# Reading a Basic, Greasy Patch on a Bacterial Toxin

Some protein surfaces ask for two things at once. This one crowds positively charged side chains around a patch of nonpolar ones, so a binder must answer the charge without giving up the greasy contact, and must do both from the same short stretch of helix.

The target is a bacterial toxin of the RelE/ParE family, from type II toxin-antitoxin systems. The binder is a 65-residue minibinder. Nothing described here has been made or tested in a lab: the structures and the binding effects are all computed.

Target sequence: MAFRLEYRESAARQLRKLDRPIARAILDYMDEVADLDDPRSKGKGLSGELVGLWRYRVGDFRIICRIVDSEVLIVALEIVHRANPYC

Starting binder sequence: DEEEEDREDQSMILQVLFMRLHPKEVKKMPKKVQKTLKKIEKLADKSEEEQNKEFKKIMKEFEAQ

Folding the sequences together gives this model.
Amino acid sequence: MAFRLEYRESAARQLRKLDRPIARAILDYMDEVADLDDPRSKGKGLSGELVGLWRYRVGDFRIICRIVDSEVLIVALEIVHRANPYC
Amino acid sequence: DEEEEDREDQSMILQVLFMRLHPKEVKKMPKKVQKTLKKIEKLADKSEEEQNKEFKKIMKEFEAQ
């Protein structure tokens, strides 16, 4: 069953700041992940204090997600660029 | 070197989430994270320079635990 995909306000704000081709690449990648039988078959689970969150990579960007199995939902919490993480 | 990138990602992501995480998502985090966020919230009445300096110190101590 395909997962629903939501972008929280902070992640959506980051997408709006990006050049169009870059934003498209992220959106397409995450749509592909949401269509997988198991969205955890890509990306990697975070550890330690971030256990329970999932991270995907698109180029220099990292998409931080919470996967809510009970709702069949992926929530993109944040999008971060490795070189400018705090902007 | 995938392992080095994962370690760098982990540290970076932790700091970004402390700066940006919505209060609704805080409740879903481990209590250690919630306590550290309260320390960061107390910085709100300081200058930006003092906030940045103290934030860096708080994160260093958190990651050293």

On the target, R55, R57, R62 and R82 supply much of the positive charge, with K44 nearby. L46, L50, I64, V80 and P85 offer nonpolar surface, while E49 and E78 add isolated negative charges. In the starting model, the binder's helix 1 covers most of this, with acidic residues facing the arginines and nonpolar ones between them. Helices 2, 3 and 4 touch the edges.

The starting design is the first baseline. Each mutant is compared with the current baseline, and an edit is carried forward only if it is predicted to bind better.

1. Could D9→Q cost the binder some of its grip on the target? Prediction: Yes, the grip loosens a great deal. In the baseline, the binder's D9, on helix 1, forms salt bridges with the target's R55, R57, R62 and R82. Q9 has no reliably modelled placement, so its own contacts can't be read. The likely reason is charge: glutamine is polar but neutral, and cannot replace an acid among four arginines.

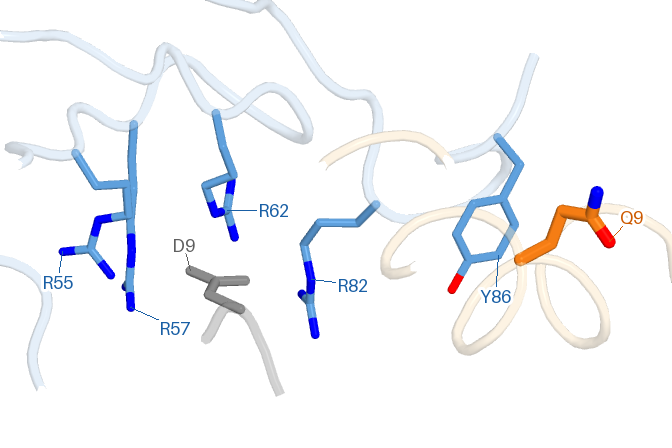
D9→Q on the binder, with the old side chain in gray, the new one in orange and target residues R55, R57, R62, R82 and Y86 in blue. Each close-up shows one of several predicted models, with close polar atoms joined by dashes; the text follows the consensus of the predictions, so the two can differ.

2. Can V16→F be regarded as beneficial for engagement of the target? Prediction: No, it is detrimental. V16 sits on helix 1 against the target's E78, V80, P85 and Y86. The position of F16 is uncertain in the model. Phenylalanine is also nonpolar, so size is the likelier problem: the larger ring may not fit where valine did.

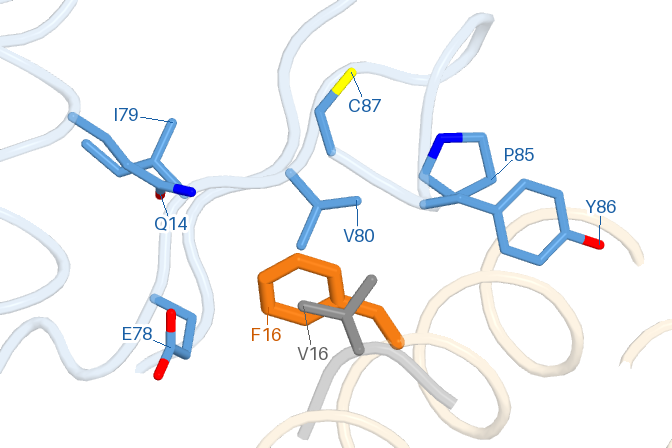
V16→F on the binder, near target residues E78, V80, P85 and Y86.

3. Does the F62→M variant bind the target less well than the baseline? Prediction: No, it binds about as well. F62, on helix 4, rests on the target's E49; M62 keeps that contact and adds L50. Elsewhere, the binder's D9 loses its salt bridge with R57 and I13 its packing on R55. Both side chains are large and nonpolar, which may be why the swap matters so little. The baseline keeps F62.

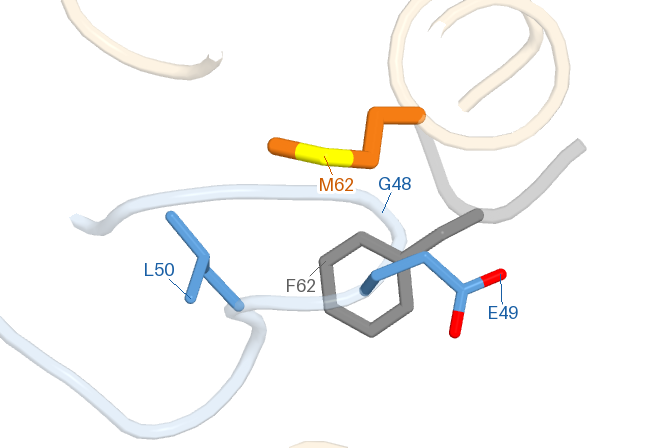
F62→M on the binder, near target residues G48, E49 and L50.

4. Would V33→T leave the binder binding the target any differently from the baseline? Prediction: Yes, more weakly. V33, on helix 3, lies against the target's E49. T33 is not placed with any confidence. The two side chains are similar in size, so the added polarity of threonine is the plausible culprit, though the contacts alone don't prove it.

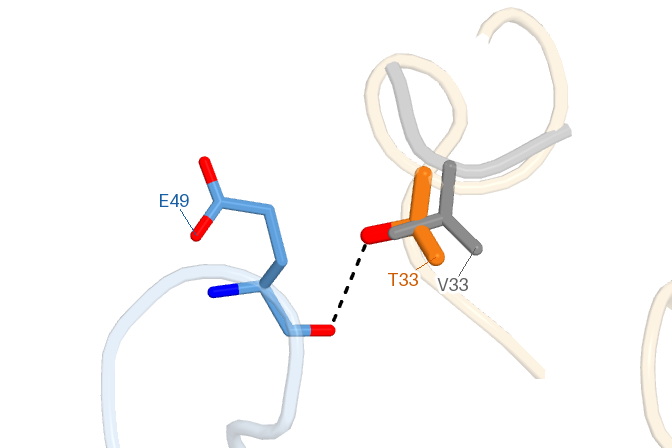
V33→T on the binder, near target residue E49.

5. What happens to binding in the E2→S variant? Prediction: It likely stays put. E2, near the start of helix 1, only grazes the target's R57, and S2 makes no lasting contact at all. The binder's D9 also loses its salt bridge with R82. An acid this loosely engaged probably has little to contribute, so removing its charge changes little. E2 stays in the baseline.

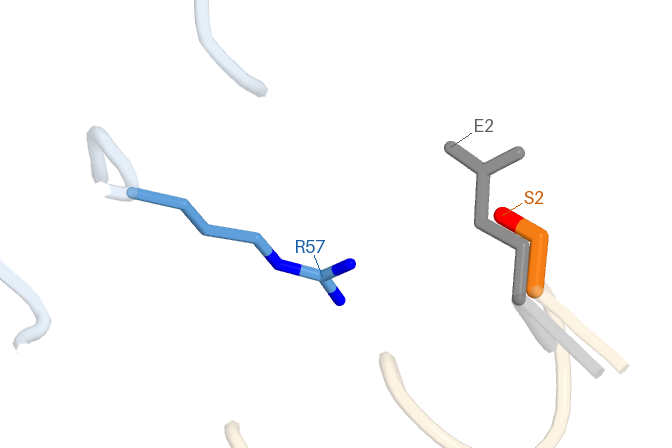
E2→S on the binder, near target residue R57.

6. I'm tempted to drop Q10→D from the panel. Would that mean missing a better binder? Prediction: No, drop it; binding declines. Q10, on helix 1, uses its side chain to hydrogen-bond to the backbone of the target's S47. The model gives no dependable position for D10. Aspartate is shorter and negatively charged, and either change could disturb that contact.

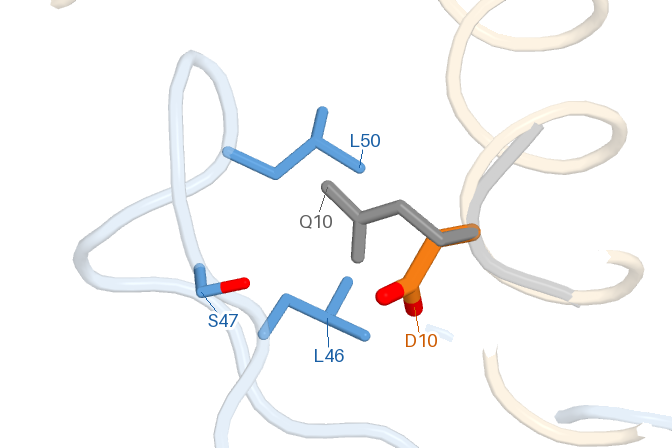
Q10→D on the binder, near target residues L46, S47 and L50.

7. Could K28→R cost the binder some of its grip on the target? Prediction: No, the grip stays about as before. K28, on helix 2, lies against the target's R66 despite their matching positive charges, and R28 does the same. The binder's R20 gains a hydrogen bond to the backbone of I79. Since the edit preserves the charge, it plausibly preserves the balance too. K28 remains.

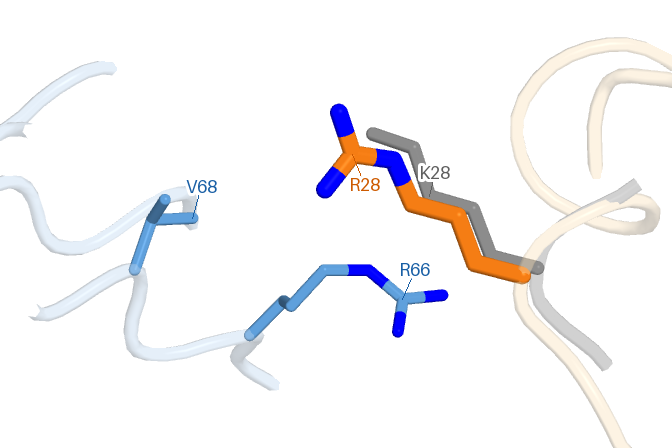
K28→R on the binder, near target residues R66 and V68.

8. Can K28→S be regarded as beneficial for engagement of the target? Prediction: No, it is inconsequential. S28 has only fleeting contact with the target's V51, G52 and R66. It removes a like charge from beside R66, but the binder's E25 also loses its salt bridge with that arginine. Q10 gains packing on L50 and L17 on E78, while R20 trades one backbone hydrogen bond, to C87, for another, to I79. These shifts may simply offset one another, and the baseline is unchanged.

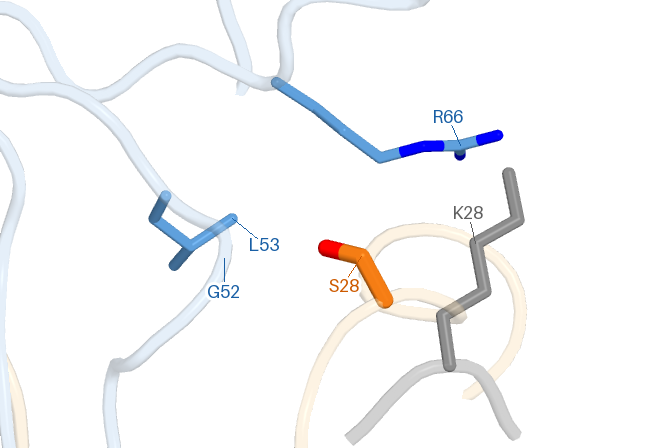
K28→S on the binder, near target residues G52, L53 and R66.

9. Does the E5→I variant bind the target less well than the baseline? Prediction: Yes, less well. E5, on helix 1, packs against the target's R57 and R82 and forms salt bridges with both. I5 comes without a trustworthy placement. Isoleucine has no charge to offer a pair of arginines, which probably explains the loss.

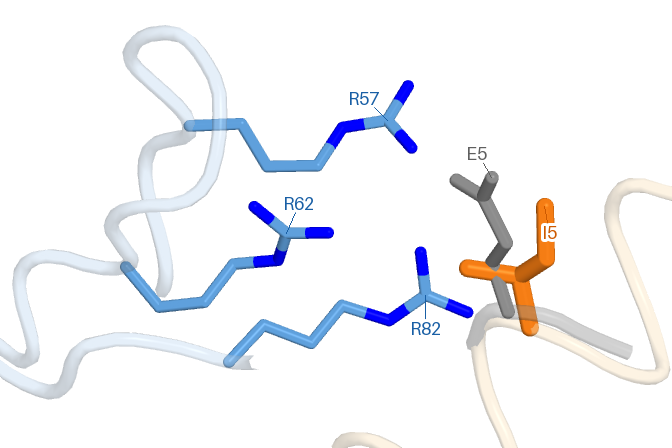
E5→I on the binder, near target residues R57, R62 and R82.

10. Would M29→N leave the binder binding the target any differently from the baseline? Prediction: Yes, far more strongly, so N29 joins the baseline. M29, in a loop, packs on the target's L50; N29 has no lasting target contact. Elsewhere, the binder's M12 gains packing on R62, L17 on L50, and E48 a salt bridge with K44. Against that, D9 loses its salt bridge with R82, Q10 its hydrogen bond to S47 and R20 its packing on E78. This mixed ledger doesn't explain so large a gain.

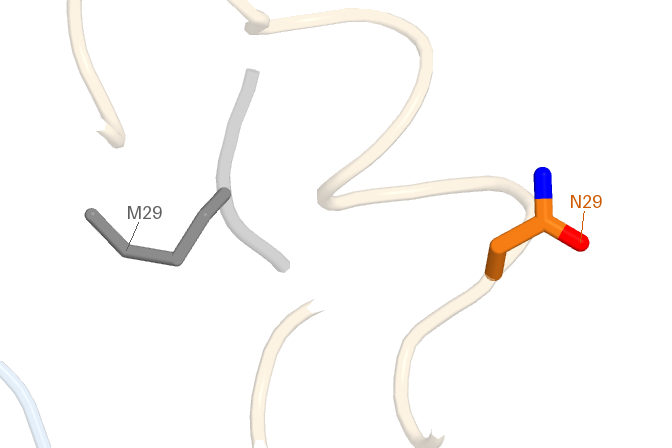
M29→N in the binder's loop, where no target residue is close enough to be drawn.

11. What happens to binding in the K56→N variant? Prediction: It likely goes down. K56, on helix 4, has only light contact with the target's E49, and so does N56. The contact list therefore shows no difference, but the charge does change: lysine's positive charge suits a nearby glutamate, and neutral asparagine gives that up.

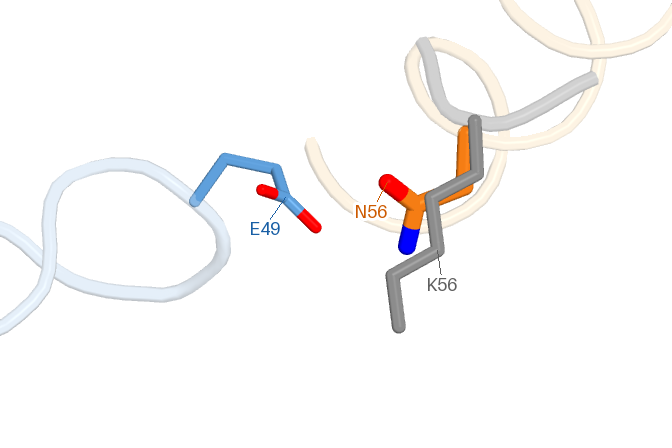
K56→N on the binder, near target residue E49.

12. I'm tempted to drop I13→R from the panel. Would that mean missing a better binder? Prediction: No, drop it; binding declines sharply. I13, on helix 1, packs against the target's L46, L50, R55 and I64. R13 has no settled position in the model. Placing a positive charge in a mostly nonpolar pocket that also borders an arginine is a likely cause.

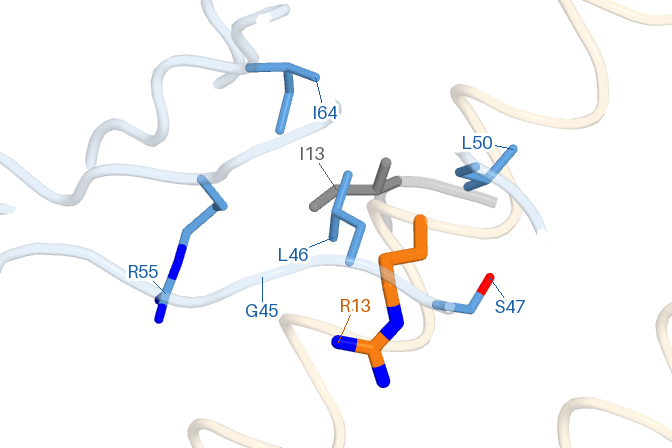
I13→R on the binder, near target residues L46, L50, R55 and I64.

13. Could D9→R cost the binder some of its grip on the target? Prediction: Yes, the grip loosens severely. In the current baseline, D9 forms salt bridges with the target's R55, R57 and R62. R9 cannot be placed with confidence. Like the neutral glutamine tried here earlier, arginine lacks the needed negative charge, and it probably also repels its neighbors.

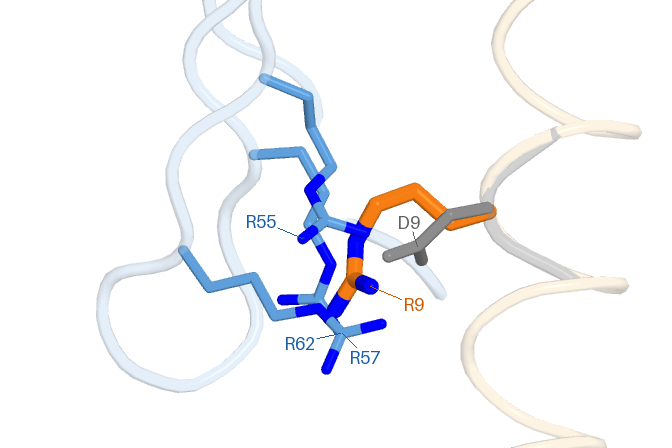
D9→R on the binder, near target residues R55, R57 and R62.

14. Can R20→M be regarded as beneficial for engagement of the target? Prediction: No, it is detrimental. R20, on helix 1, forms a salt bridge with the target's E78. M20 merely brushes R8. Methionine is long enough to reach outward but carries no charge, so the lost pairing with E78 is the probable reason.

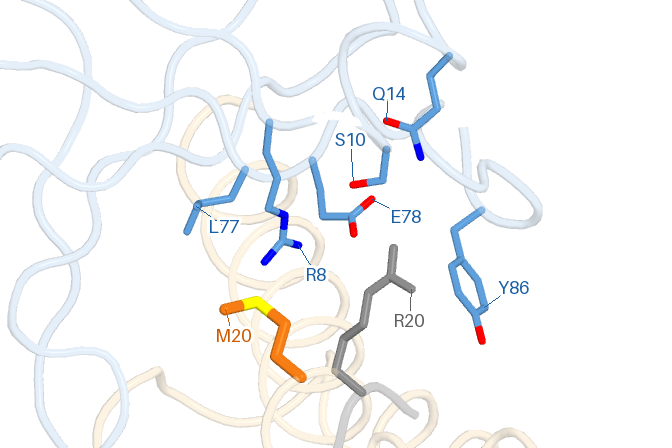
R20→M on the binder, near target residues R8, L77, E78 and Y86.

15. Does the L14→R variant bind the target less well than the baseline? Prediction: Yes, less well. L14, on helix 1, packs on the target's L50, whereas R14 forms a salt bridge with E49. The binder's E5 and Q10 gain contacts too, though E48 loses its salt bridge with K44. Those gains evidently don't compensate, perhaps because a charged side chain is a poor partner for L50.

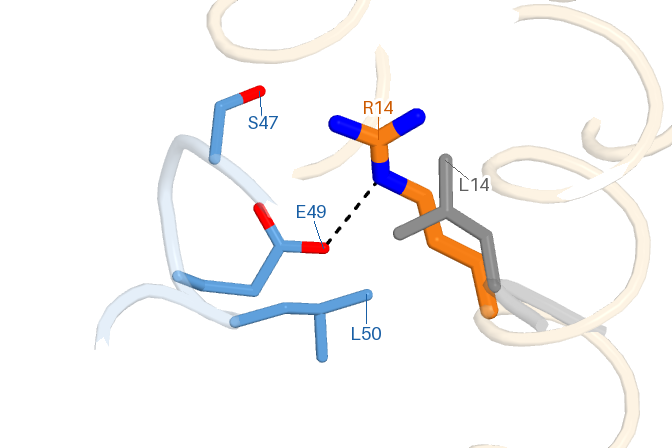
L14→R on the binder, near target residues S47, E49 and L50.

16. Would R20→I leave the binder binding the target any differently from the baseline? Prediction: Yes, far more weakly. R20's salt bridge with the target's E78 gives way to simple packing of I20 on the same residue. The binder's E5 gains packing on R57 and a salt bridge with R62, without rescuing the mutant. As with methionine, the missing positive charge is the likely reason.

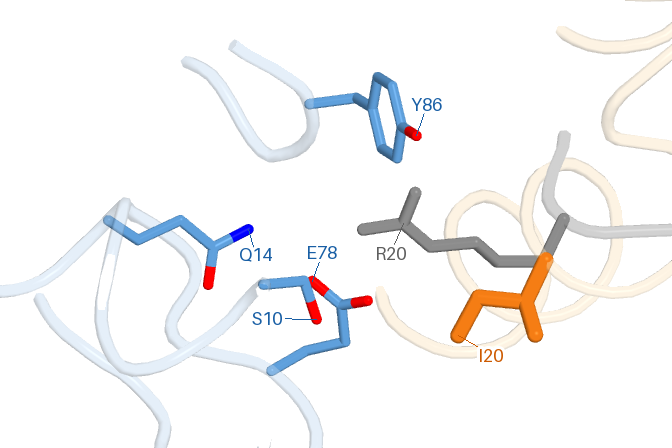
R20→I on the binder, near target residues S10, Q14, E78 and Y86.

17. What happens to binding in the M12→L variant? Prediction: It likely goes up, and L12 joins N29 in the baseline. M12, on helix 1, packs on the target's R62, V80, R82 and P85; L12 keeps all but R62. The binder's R20 gains packing on E78 and K56 on E49. Leucine preserves the nonpolar character this spot seems to use, but the contacts don't clearly show why it is better than methionine.

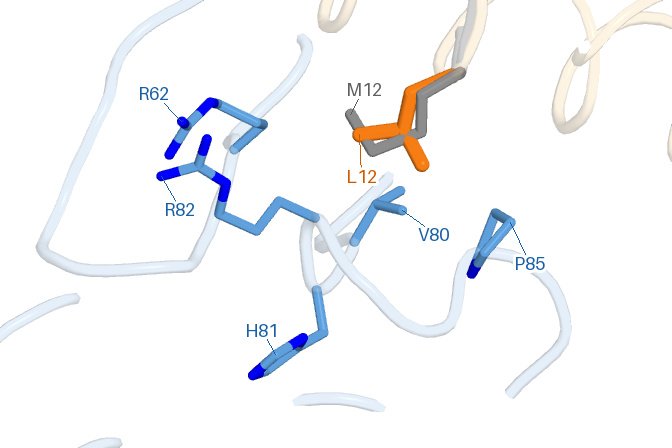
M12→L on the binder, near target residues R62, V80, R82 and P85.

18. I'm tempted to drop Q10→Y from the panel. Would that mean missing a better binder? Prediction: Yes, keep it; it binds better, and Y10 is carried forward. In this baseline, Q10 only skims the target's L46, S47 and L50. Y10 packs on S47 and L50, and its side chain hydrogen-bonds to the backbone of S47. A large aromatic ring with a polar hydroxyl plausibly suits this mixed surface. The binder's helix 4 shifts its contacts around S47 and E49 as well, while R20 loses packing on E78.

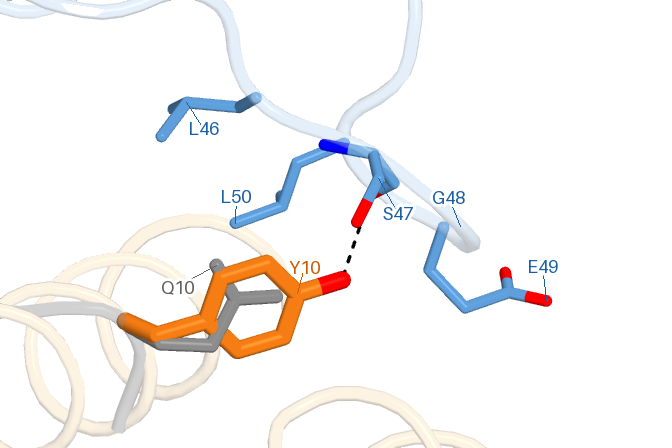
Q10→Y on the binder, near target residues L46, S47, E49 and L50.

The best design overall is therefore the start plus M29→N, M12→L and Q10→Y, with predicted binding far stronger than the starting design's.

Final binder sequence: DEEEEDREDYSLILQVLFMRLHPKEVKKNPKKVQKTLKKIEKLADKSEEEQNKEFKKIMKEFEAQ

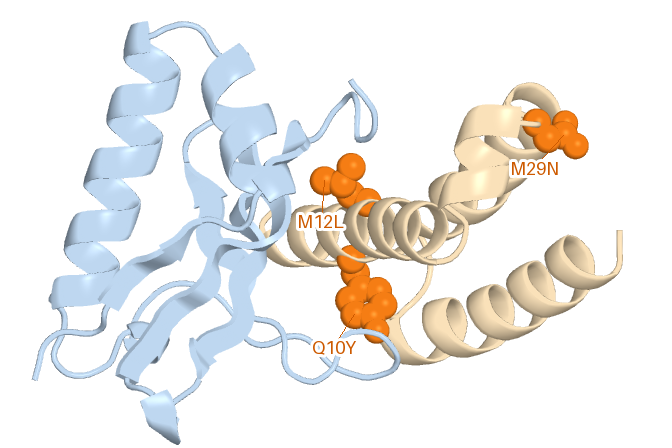
The whole final complex, with the target in pale blue, the binder in pale orange and the side chains that differ from the start as orange spheres.

What does this target want from a binder? Above all, the predictions favor negative charge facing its arginines. D9 is the clearest case, since neither a neutral nor a positive replacement is tolerated, and E5 points the same way. D6 and E8 also form salt bridges in the final model, but were never varied.

Between those acids, the predictions favor nonpolar side chains matched in size: isoleucine at 13, leucine at 14, valine rather than phenylalanine at 16, and leucine over methionine at 12. Arginine is a poor choice at 13 and 14. Position 10 favors tyrosine, which can both pack and hydrogen-bond, over glutamine, and disfavors aspartate.

The target's own acids call for the reverse. Arginine at 20 suits E78, and both nonpolar substitutes fall short. Lysine at 56 is favored near E49, with less certainty about why. Valine is preferred to threonine at 33.

Asparagine at 29 comes with a large predicted gain but no clear mechanism, so it is better taken as a result than as a rule. Positions 2, 28 and 62 tolerated the edits tried in the starting design, which makes them reasonable places to adjust other properties. The things to avoid are losing an acid beside the arginines, burying a positive charge against L50, and neutralizing the arginine that meets E78.